# Nanobody design against small ribosomal subunit protein uS19

The target is small ribosomal subunit protein uS19: MPRSVKKGPIVASHLLAKIEKQKNLKNKKVIQTWSRSSTITPIFVGHKIAVYNGREHIPVYITENMVGHKLGEFSPTRTYRGHNKKDKKMQKK

The starting nanobody, numbered sequentially along its chain: QVQLVESGGGLVQAGGSLRLSCAASESISSFELLGWFRQAPGPEREFVATIDGEEDFTYYRNSVKGRFTISRDNAKNTVYLQMNNMKPEDTAVYYCAASRRVYSAHERFFDYWGQGTQVTVSS

This is the structural model for those sequences.
């Protein structure tokens, strides 16, 4: 599906259901998901979500500055030898 | 200047144990996430275990769950990886890493890295 103009956040229903189930808990469990295309909304904040990247689930703790981004942005599908200490794009607005 | 220094690597027999240490030059609580990564011969570096800097939330790659334990001692600015029941496939250079900007275990978001310590598991 080509990228369409966003009419509202796209969130996989099973992911939303898992978040709703635990949103009132103090000790939230890690939610595993394959939904890289789900948009992070304010109800995600404070949850720990392990996002599949084609090889493994990568744990991501959701913060306010992530709202509006897609989960897959924090679990990139490509991994390469050698770290990149100049890779700061995700912390910037 | 943040420095991370690993120690505790070496040669171990299959089924054996090693404990890695990572001494940080700054307070552990100043980081969003700390963790261990490893790189076997080949192009890929993979996360092994992560721990947040202030709370004891931990996460492990599936292949090490139940065998490896990550922990920290904030008074000593040190992160540990206890590796039990080691297997030949655990052979790798192990890196300590830290992030201040994102709570993601993906290596792309870690800005601070140690030099690495070799761990070799003989069969």
């Amino acid at each position: 599906m080509p990228r369409s103009v966003k009419k509202g956040p796209i969130v996989a229903s099973h992911l939303l259901a898992k978040i709703e189930k635990q949103k009132n808990l103090k000790n939230k469990k890690v939610i595993q998901t394959w939904s890289r295309s789900s948009t992070i909304t304010p109800i995600f904040v404070g949850h720990k979500i392990a996002v599949y990247n084609g090889r493994e689930h990568i744990p991501v703790y959701i913060t306010e500055n992530m709202v509006g981004h897609k989960l897959g942005e924090f679990s990139p599908t490509r991994t390469y030898r050698g770290h990149n200490k100049k890779d700061k794009k995700m912390q910037k607005k | 200047q943040v420095q991370l220094v690993e120690s505790g690597g070496g040669l171990v027999q299959a089924g054996g144990s090693l404990r890695l240490s990572c001494a940080a030059s700054e307070s552990i609580s100043s980081f969003e996430l700390l963790g261990w990564f490893r790189q076997a011969p080949g192009p890929e570096r993979e996360f092994v275990a992560t721990i947040d800097g202030e709370e004891d939330f931990t996460y492990y790659r599936n292949s090490v769950k139940g065998r490896f334990t990550i922990s920290r001692d904030n008074a000593k600015n040190t992160v540990y990886l206890q590796m039990n029941n080691m297997k030949p496939e655990d052979t790798a250079v192990y890196y300590c890493a830290a992030s201040r900007r994102v709570y993601s275990a993906h290596e792309r978001f870690f800005d601070y890295w140690g030099q690495g310590t070799q761990v070799t598991v003989s069969s």

Every structure and binding outcome here is a computed prediction, and none has been measured.

## S104V

Let's begin with S104V, which replaces a small polar residue in the binder's CDR3 with a branched hydrophobic one. The starting design has no reliable placement on the target, so S104 has no known partners.

The change is predicted to hurt binding. The variant cannot be placed reliably either, leaving no contacts to explain why. The starting sequence remains our working design, the best so far, on which each variant is built.

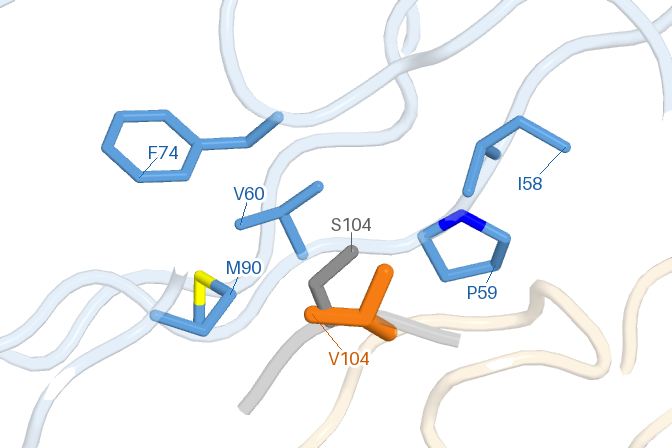
S104V is shown with target I58, P59, V60 and F74, with the old side chain gray, the new one orange and target residues blue. Each close-up shows one of several predicted models, with close polar atoms joined by dashes; a bond that most other predictions lack is treated as absent in the text.

## Y103F and F109Y

These changes remove a hydroxyl from one CDR3 ring and add one to another. Neither original residue has dependable contacts.

Together they likely make the nanobody a looser binder. Its placement stays uncertain, and we cannot tell which change is responsible. Neither is kept.

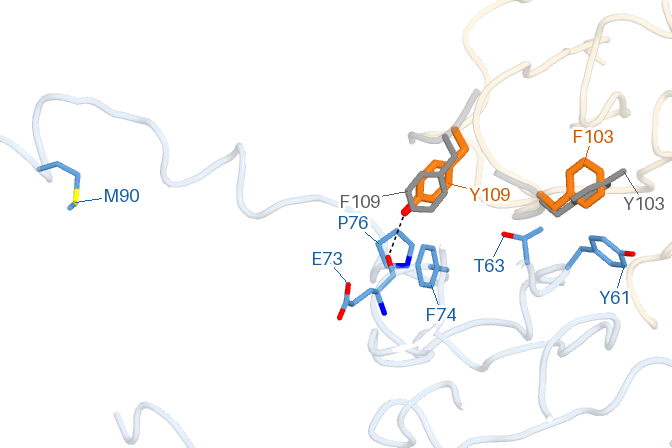
Y103F and F109Y are shown with target Y61, T63, F74 and P76.

## R108S

Next we try R108S, shortening a positively charged CDR3 residue whose partners are unknown.

Modelled binding holds about steady. With no trustworthy pose before or after, this says little about the arginine's role. The working design keeps R108.

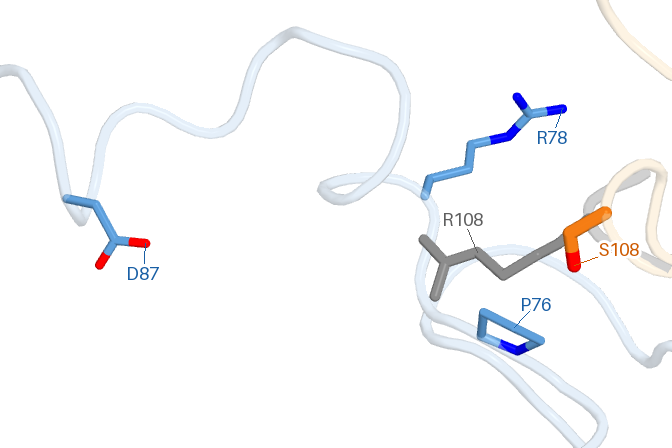
R108S is shown with target P76, R78 and D87.

## S104V and H106I

Here S104V returns alongside H106I, making two polar CDR3 positions hydrophobic. Neither has established contacts.

This is probably a worse binder, again with no settled pose to interpret. S104V is unfavorable alone, so we need not blame H106I. Both are set aside.

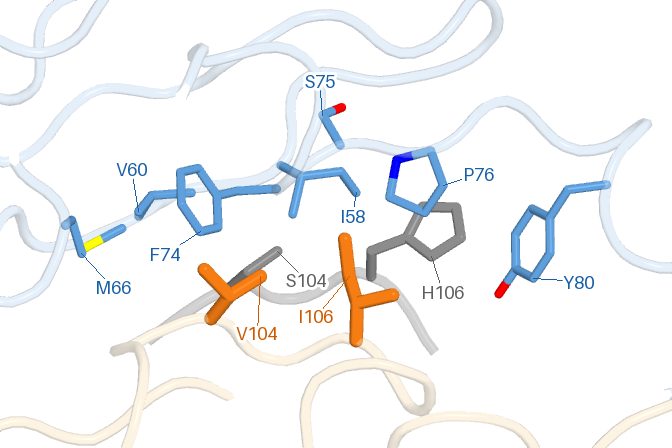
S104V and H106I are shown with target I58, V60, F74 and P76.

## V102L

V102L lengthens a hydrophobic CDR3 side chain by one carbon. The valine has no assignable partner.

The bottom line is greatly improved predicted binding. The binder now takes a well-defined position, with L102 against target Y61. Leucine's extra reach plausibly lets it cover that aromatic ring and helps the loop settle. V102L enters the working design.

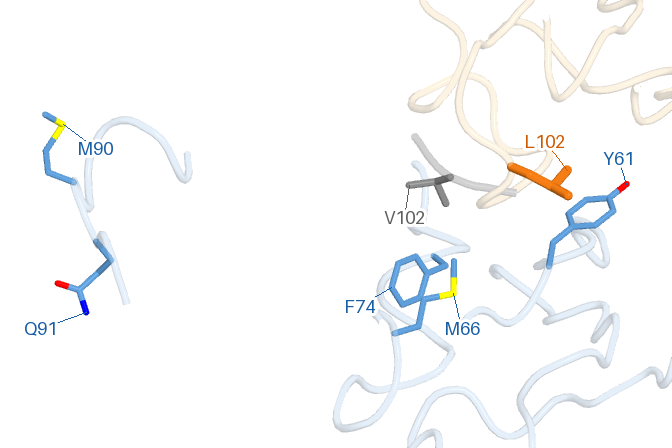
V102L is shown with target Y61, M66 and F74.

## F109I

F109I exchanges an aromatic ring in CDR3 for a branched aliphatic group. In the working design, F109 rests against target F74.

Compared with that design, the variant is predicted to have far lower affinity, and its placement becomes uncertain. Isoleucine is also hydrophobic, so the likely loss is the broad, flat surface that phenylalanine offers to F74. F109 stays.

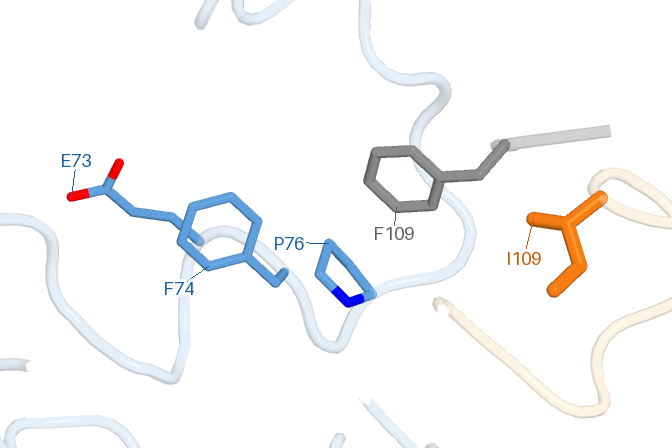
F109I is shown with target E73, F74 and P76.

## Y103G and R108Y

Let's consider two CDR3 changes, Y103G and R108Y. Binder Y103 forms a backbone-to-backbone hydrogen bond with target Y61 and lays its side chain against target M66. Binder R108 contacts target P76.

The pair is predicted to hurt binding badly, and no reliable pose survives. Glycine can still make backbone hydrogen bonds, but it offers M66 no side chain and may loosen the loop. The bulky ring at 108 could also contribute. Neither change is kept.

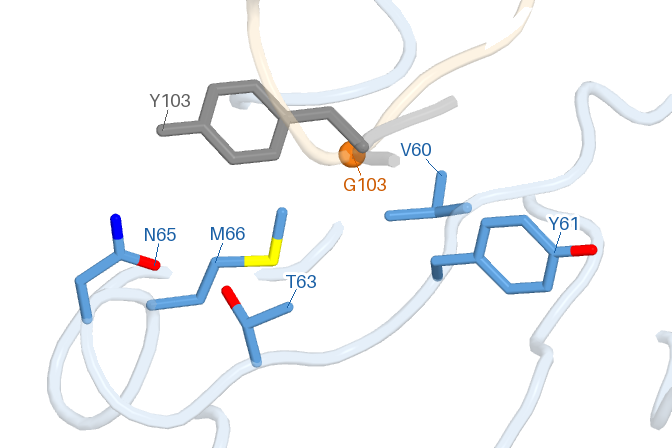
Y103G is shown with target V60, Y61, T63 and M66.

## H106F

H106F replaces a polar CDR3 ring with a larger, nonpolar one. H106 sits against target P76 and hydrogen-bonds to its backbone.

The change likely makes a much looser binder, which the prediction cannot place with confidence. Phenylalanine cannot supply the hydrogen bond, and it may also crowd this spot. The working design retains histidine.

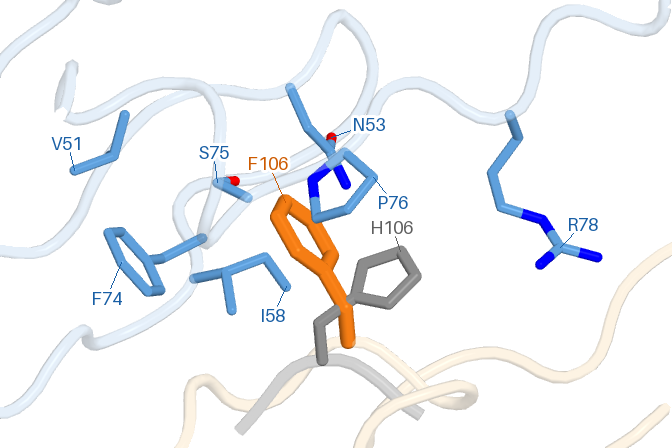
H106F, overlaid on the working design's pose, is shown with target I58, F74, S75 and P76.

## L33R and Y59R

Now we try arginine in both CDR1 and CDR2. Binder L33 touches target Y61. Binder Y59 lies across target V30, A50 and P59 and hydrogen-bonds to target Q32.

Modelled binding drops sharply, and the pose becomes unreliable. Both changes bring charge to largely nonpolar contacts on a target already rich in positive residues. Either could account for the loss, and both are discarded.

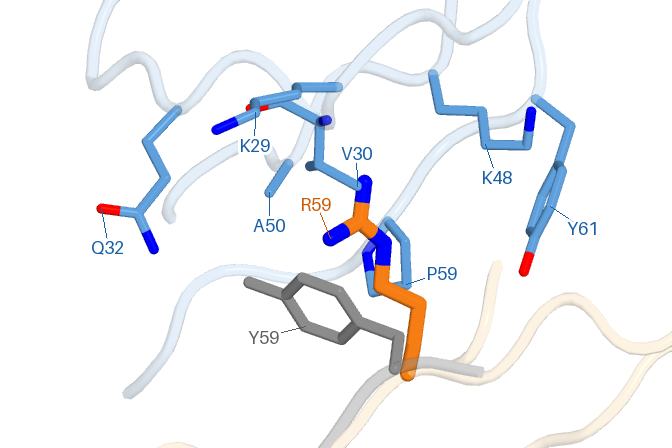
Y59R, overlaid on the working design's pose, is shown with target V30, Q32, A50 and P59.

## Y59R and Y103D

This variant pairs Y59R with Y103D. It alters the CDR2 ring that meets target V30, Q32, A50 and P59, and the CDR3 residue that meets target Y61 and M66.

It is probably a far worse binder, with no dependable placement. Aspartate is short and charged, seemingly a poor partner for methionine. Y59R is common to this variant and the last, which makes it suspect, but it is not tested alone. Both tyrosines stay.

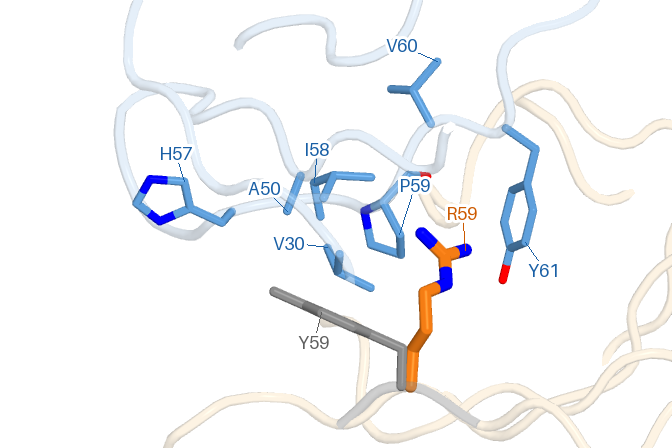
Y59R, overlaid on the working design's pose, is shown with target V30, A50, P59 and Y61.

## D52L and E54K

These changes replace two acidic CDR2 residues. D52 only grazes target K48 and Y61, while E54 has no persistent partner.

The net result is improved predicted binding. L52 now rests against target Y61, and K54 makes no lasting contact. Elsewhere, binder T50 gains a hydrogen bond to Y61, and binder Y103 gains contact with target F74. Leucine plausibly suits the Y61 ring better than a carboxylate does, although the two changes cannot be credited separately. Both join V102L in the working design.

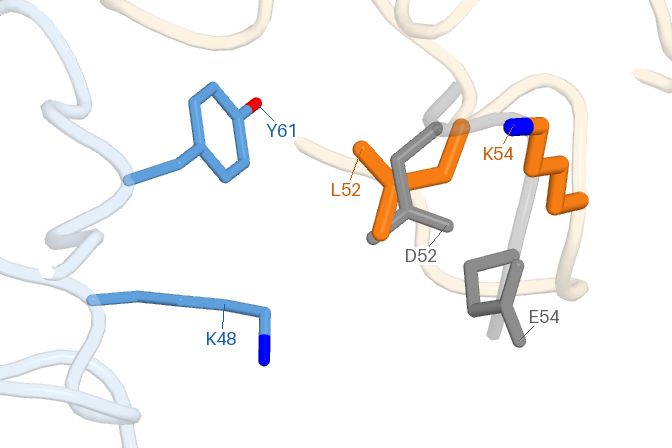
D52L and E54K are shown with target K48 and Y61, with the previous binder overlaid on the variant's pose.

## S99V and E107P

Both changes lie in CDR3. S99 has no consistent target contact, whereas E107 touches and hydrogen-bonds to target T79.

The pair is predicted to roughly preserve the working design's affinity. V99 finds no steady partner, and P107 meets target Y80 in place of T79. Either the new contact offsets the lost hydrogen bond or that bond contributes little. The working design is unchanged.

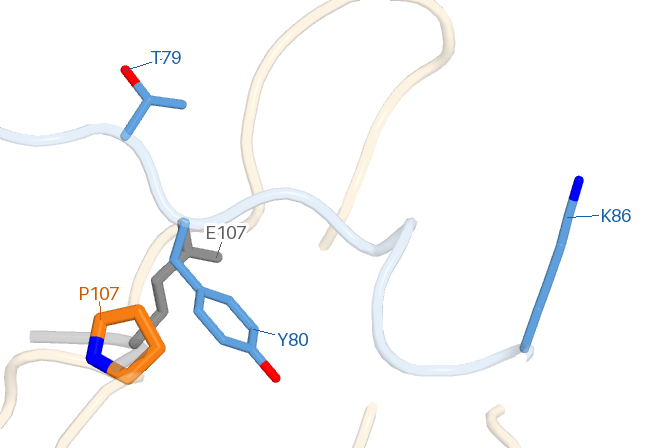
E107P is shown with target T79, Y80 and K86.

## F109L

Let's turn to F109L. In the current working design, this CDR3 phenylalanine contacts both F74 and P76 of the target.

Leucine is predicted to hurt binding severely, and the pose is no longer well defined. Two aliphatic replacements now give the same result, suggesting that the site needs the ring's size and shape as well as its hydrophobicity. F109 is retained.

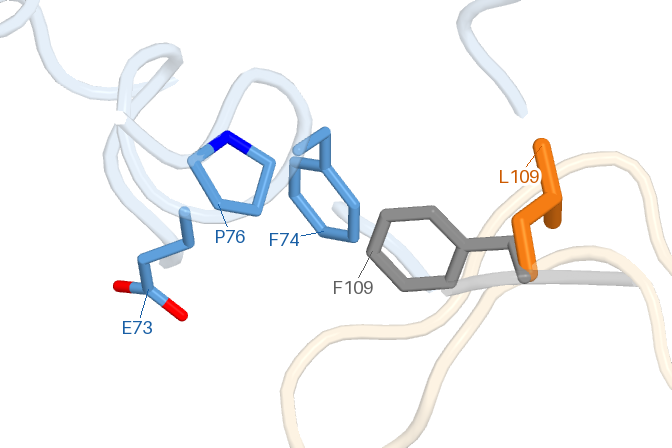
F109L, overlaid on the working design's pose, is shown with target E73, F74 and P76.

## E107P

Here E107P comes alone, removing the CDR3 glutamate that hydrogen-bonds to target T79.

It likely makes the binder neither tighter nor looser. This time proline has no stable contact, even with target Y80, so the T79 bond appears dispensable. A hydrogen bond at an exposed edge often adds little, because water can take its place. With no clear gain, E107 stays.

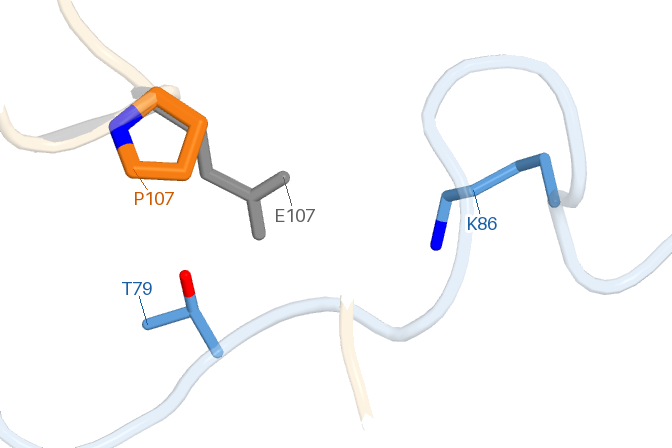
E107P is shown with target T79 and K86.

## R108Q

We next try R108Q, removing the charge from the CDR3 residue that leans on target P76.

Modelled binding is about level. Glutamine keeps the P76 contact, which suggests that the side chain's nonpolar stem does the work and the charge matters little. The change is not adopted.

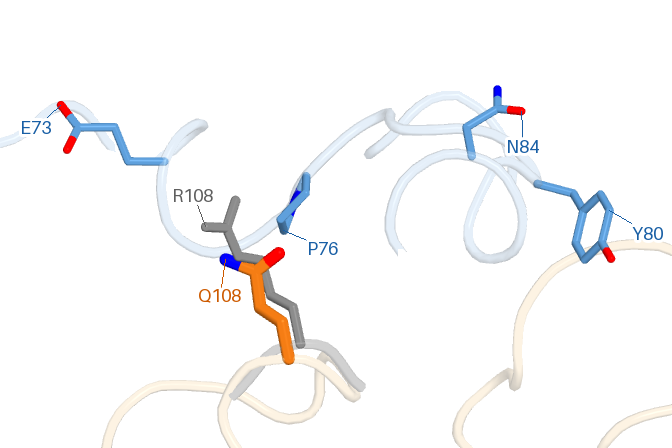
R108Q is shown with target E73, P76 and Y80.

## L102Y

L102Y puts a larger, aromatic residue in CDR3, where leucine now contacts target Y61 and T63.

This is probably a worse binder. Tyrosine keeps both partners, but binder S104 loses its contact with target V60. The extra bulk may nudge the neighboring stretch of loop out of place. Leucine, intermediate in size between valine and tyrosine, remains in the working design.

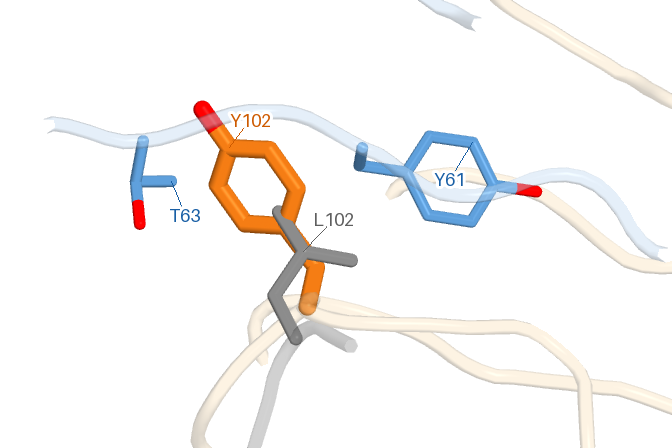
L102Y is shown with target Y61 and T63.

## Y103R

Y103R replaces a CDR3 ring with a long, charged side chain. Y103 contacts target M66 and F74 and shares a backbone hydrogen bond with target Y61.

On balance, predicted binding is essentially unaffected. R103 loses F74 but keeps the backbone bond and the M66 contact. A ring is apparently optional here, since arginine's long stem can reach the methionine, as glycine and aspartate presumably cannot. The working design keeps Y103.

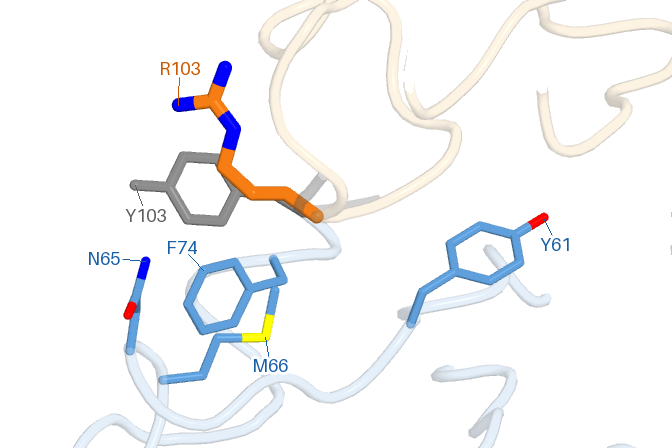
Y103R is shown with target Y61, M66 and F74.

## Y59I and E107D

These changes shorten one side chain in CDR2 and one in CDR3. Binder Y59 now rests on target V30 and P59, and binder E107 hydrogen-bonds to target T79.

Relative to the working design, the pair is predicted to reduce affinity greatly. I59 touches target V30, K48, P59 and Y61, but binder F57 loses V30, and D107 has no steady partner. A longer list of neighbors need not mean a better fit. Since E107P gives up T79 at little cost, disturbed CDR2 packing is the likelier cause, though aspartate may carry its own penalty. Neither change is kept.

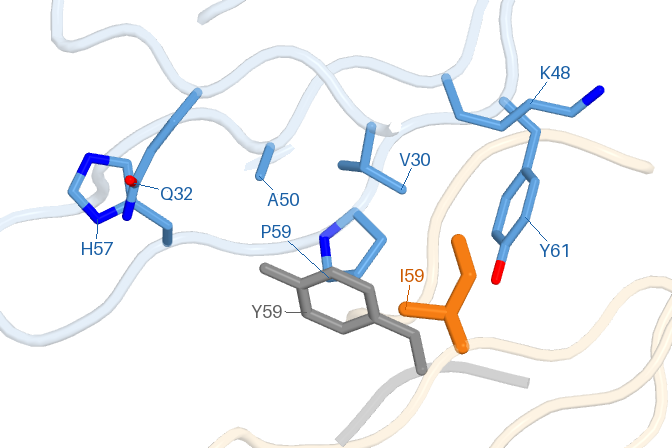
Y59I is shown with target V30, K48, P59 and Y61.

## The resulting design

The best design overall carries D52L, E54K and V102L. It has a confidently modelled interface and is predicted to bind far better than the starting nanobody.

Its sequence is: QVQLVESGGGLVQAGGSLRLSCAASESISSFELLGWFRQAPGPEREFVATILGKEDFTYYRNSVKGRFTISRDNAKNTVYLQMNNMKPEDTAVYYCAASRRLYSAHERFFDYWGQGTQVTVSS

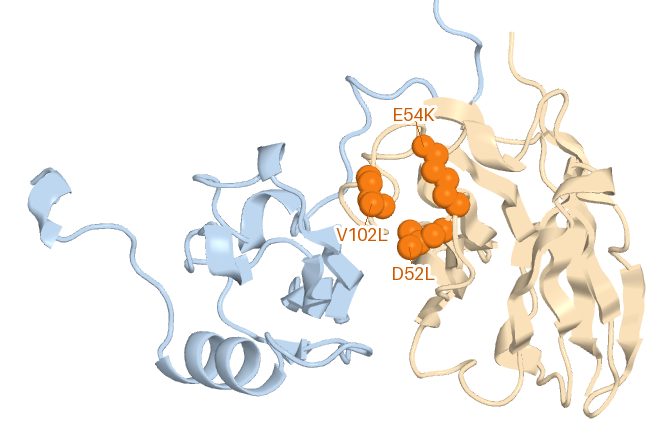
The whole complex is shown with the target pale blue, the binder pale orange and the side chains that differ from the start as orange spheres.

## What uS19 wants from a binder

The predictions favor hydrophobic cover for target Y61, supplied by binder L33, L52 and L102, with a hydrogen bond from T50. Size matters at 102, where leucine does better than valine or tyrosine.

They also favor a CDR3 that runs along the target's strand, with the backbones of Y103 and A105 bonding to target Y61 and P59. Position 103 appears to need enough length to reach target M66, and tyrosine or arginine serves. At the target's F74 and P76 patch, the preferred residues are phenylalanine at 109 and histidine at 106. The small S104 fits against target V60 and hydrogen-bonds to the backbone of F74.

In CDR2, the favored design keeps aromatic F57 and Y59 over target V30. Its framework also contributes, with F47 against target E56, I58 and P59, and salt bridges from binder E44 to target R55 and binder R61 to target E56. These framework positions and F57 are not varied, so their importance is untested.

There is some freedom at the edge, where proline at 107 or glutamine at 108 makes little predicted difference. The predictions argue against aliphatic replacements at 109, phenylalanine at 106 and tyrosine at 102. From paired changes only, they also caution against replacing Y59, putting arginine at 33, or placing glycine or aspartate at 103.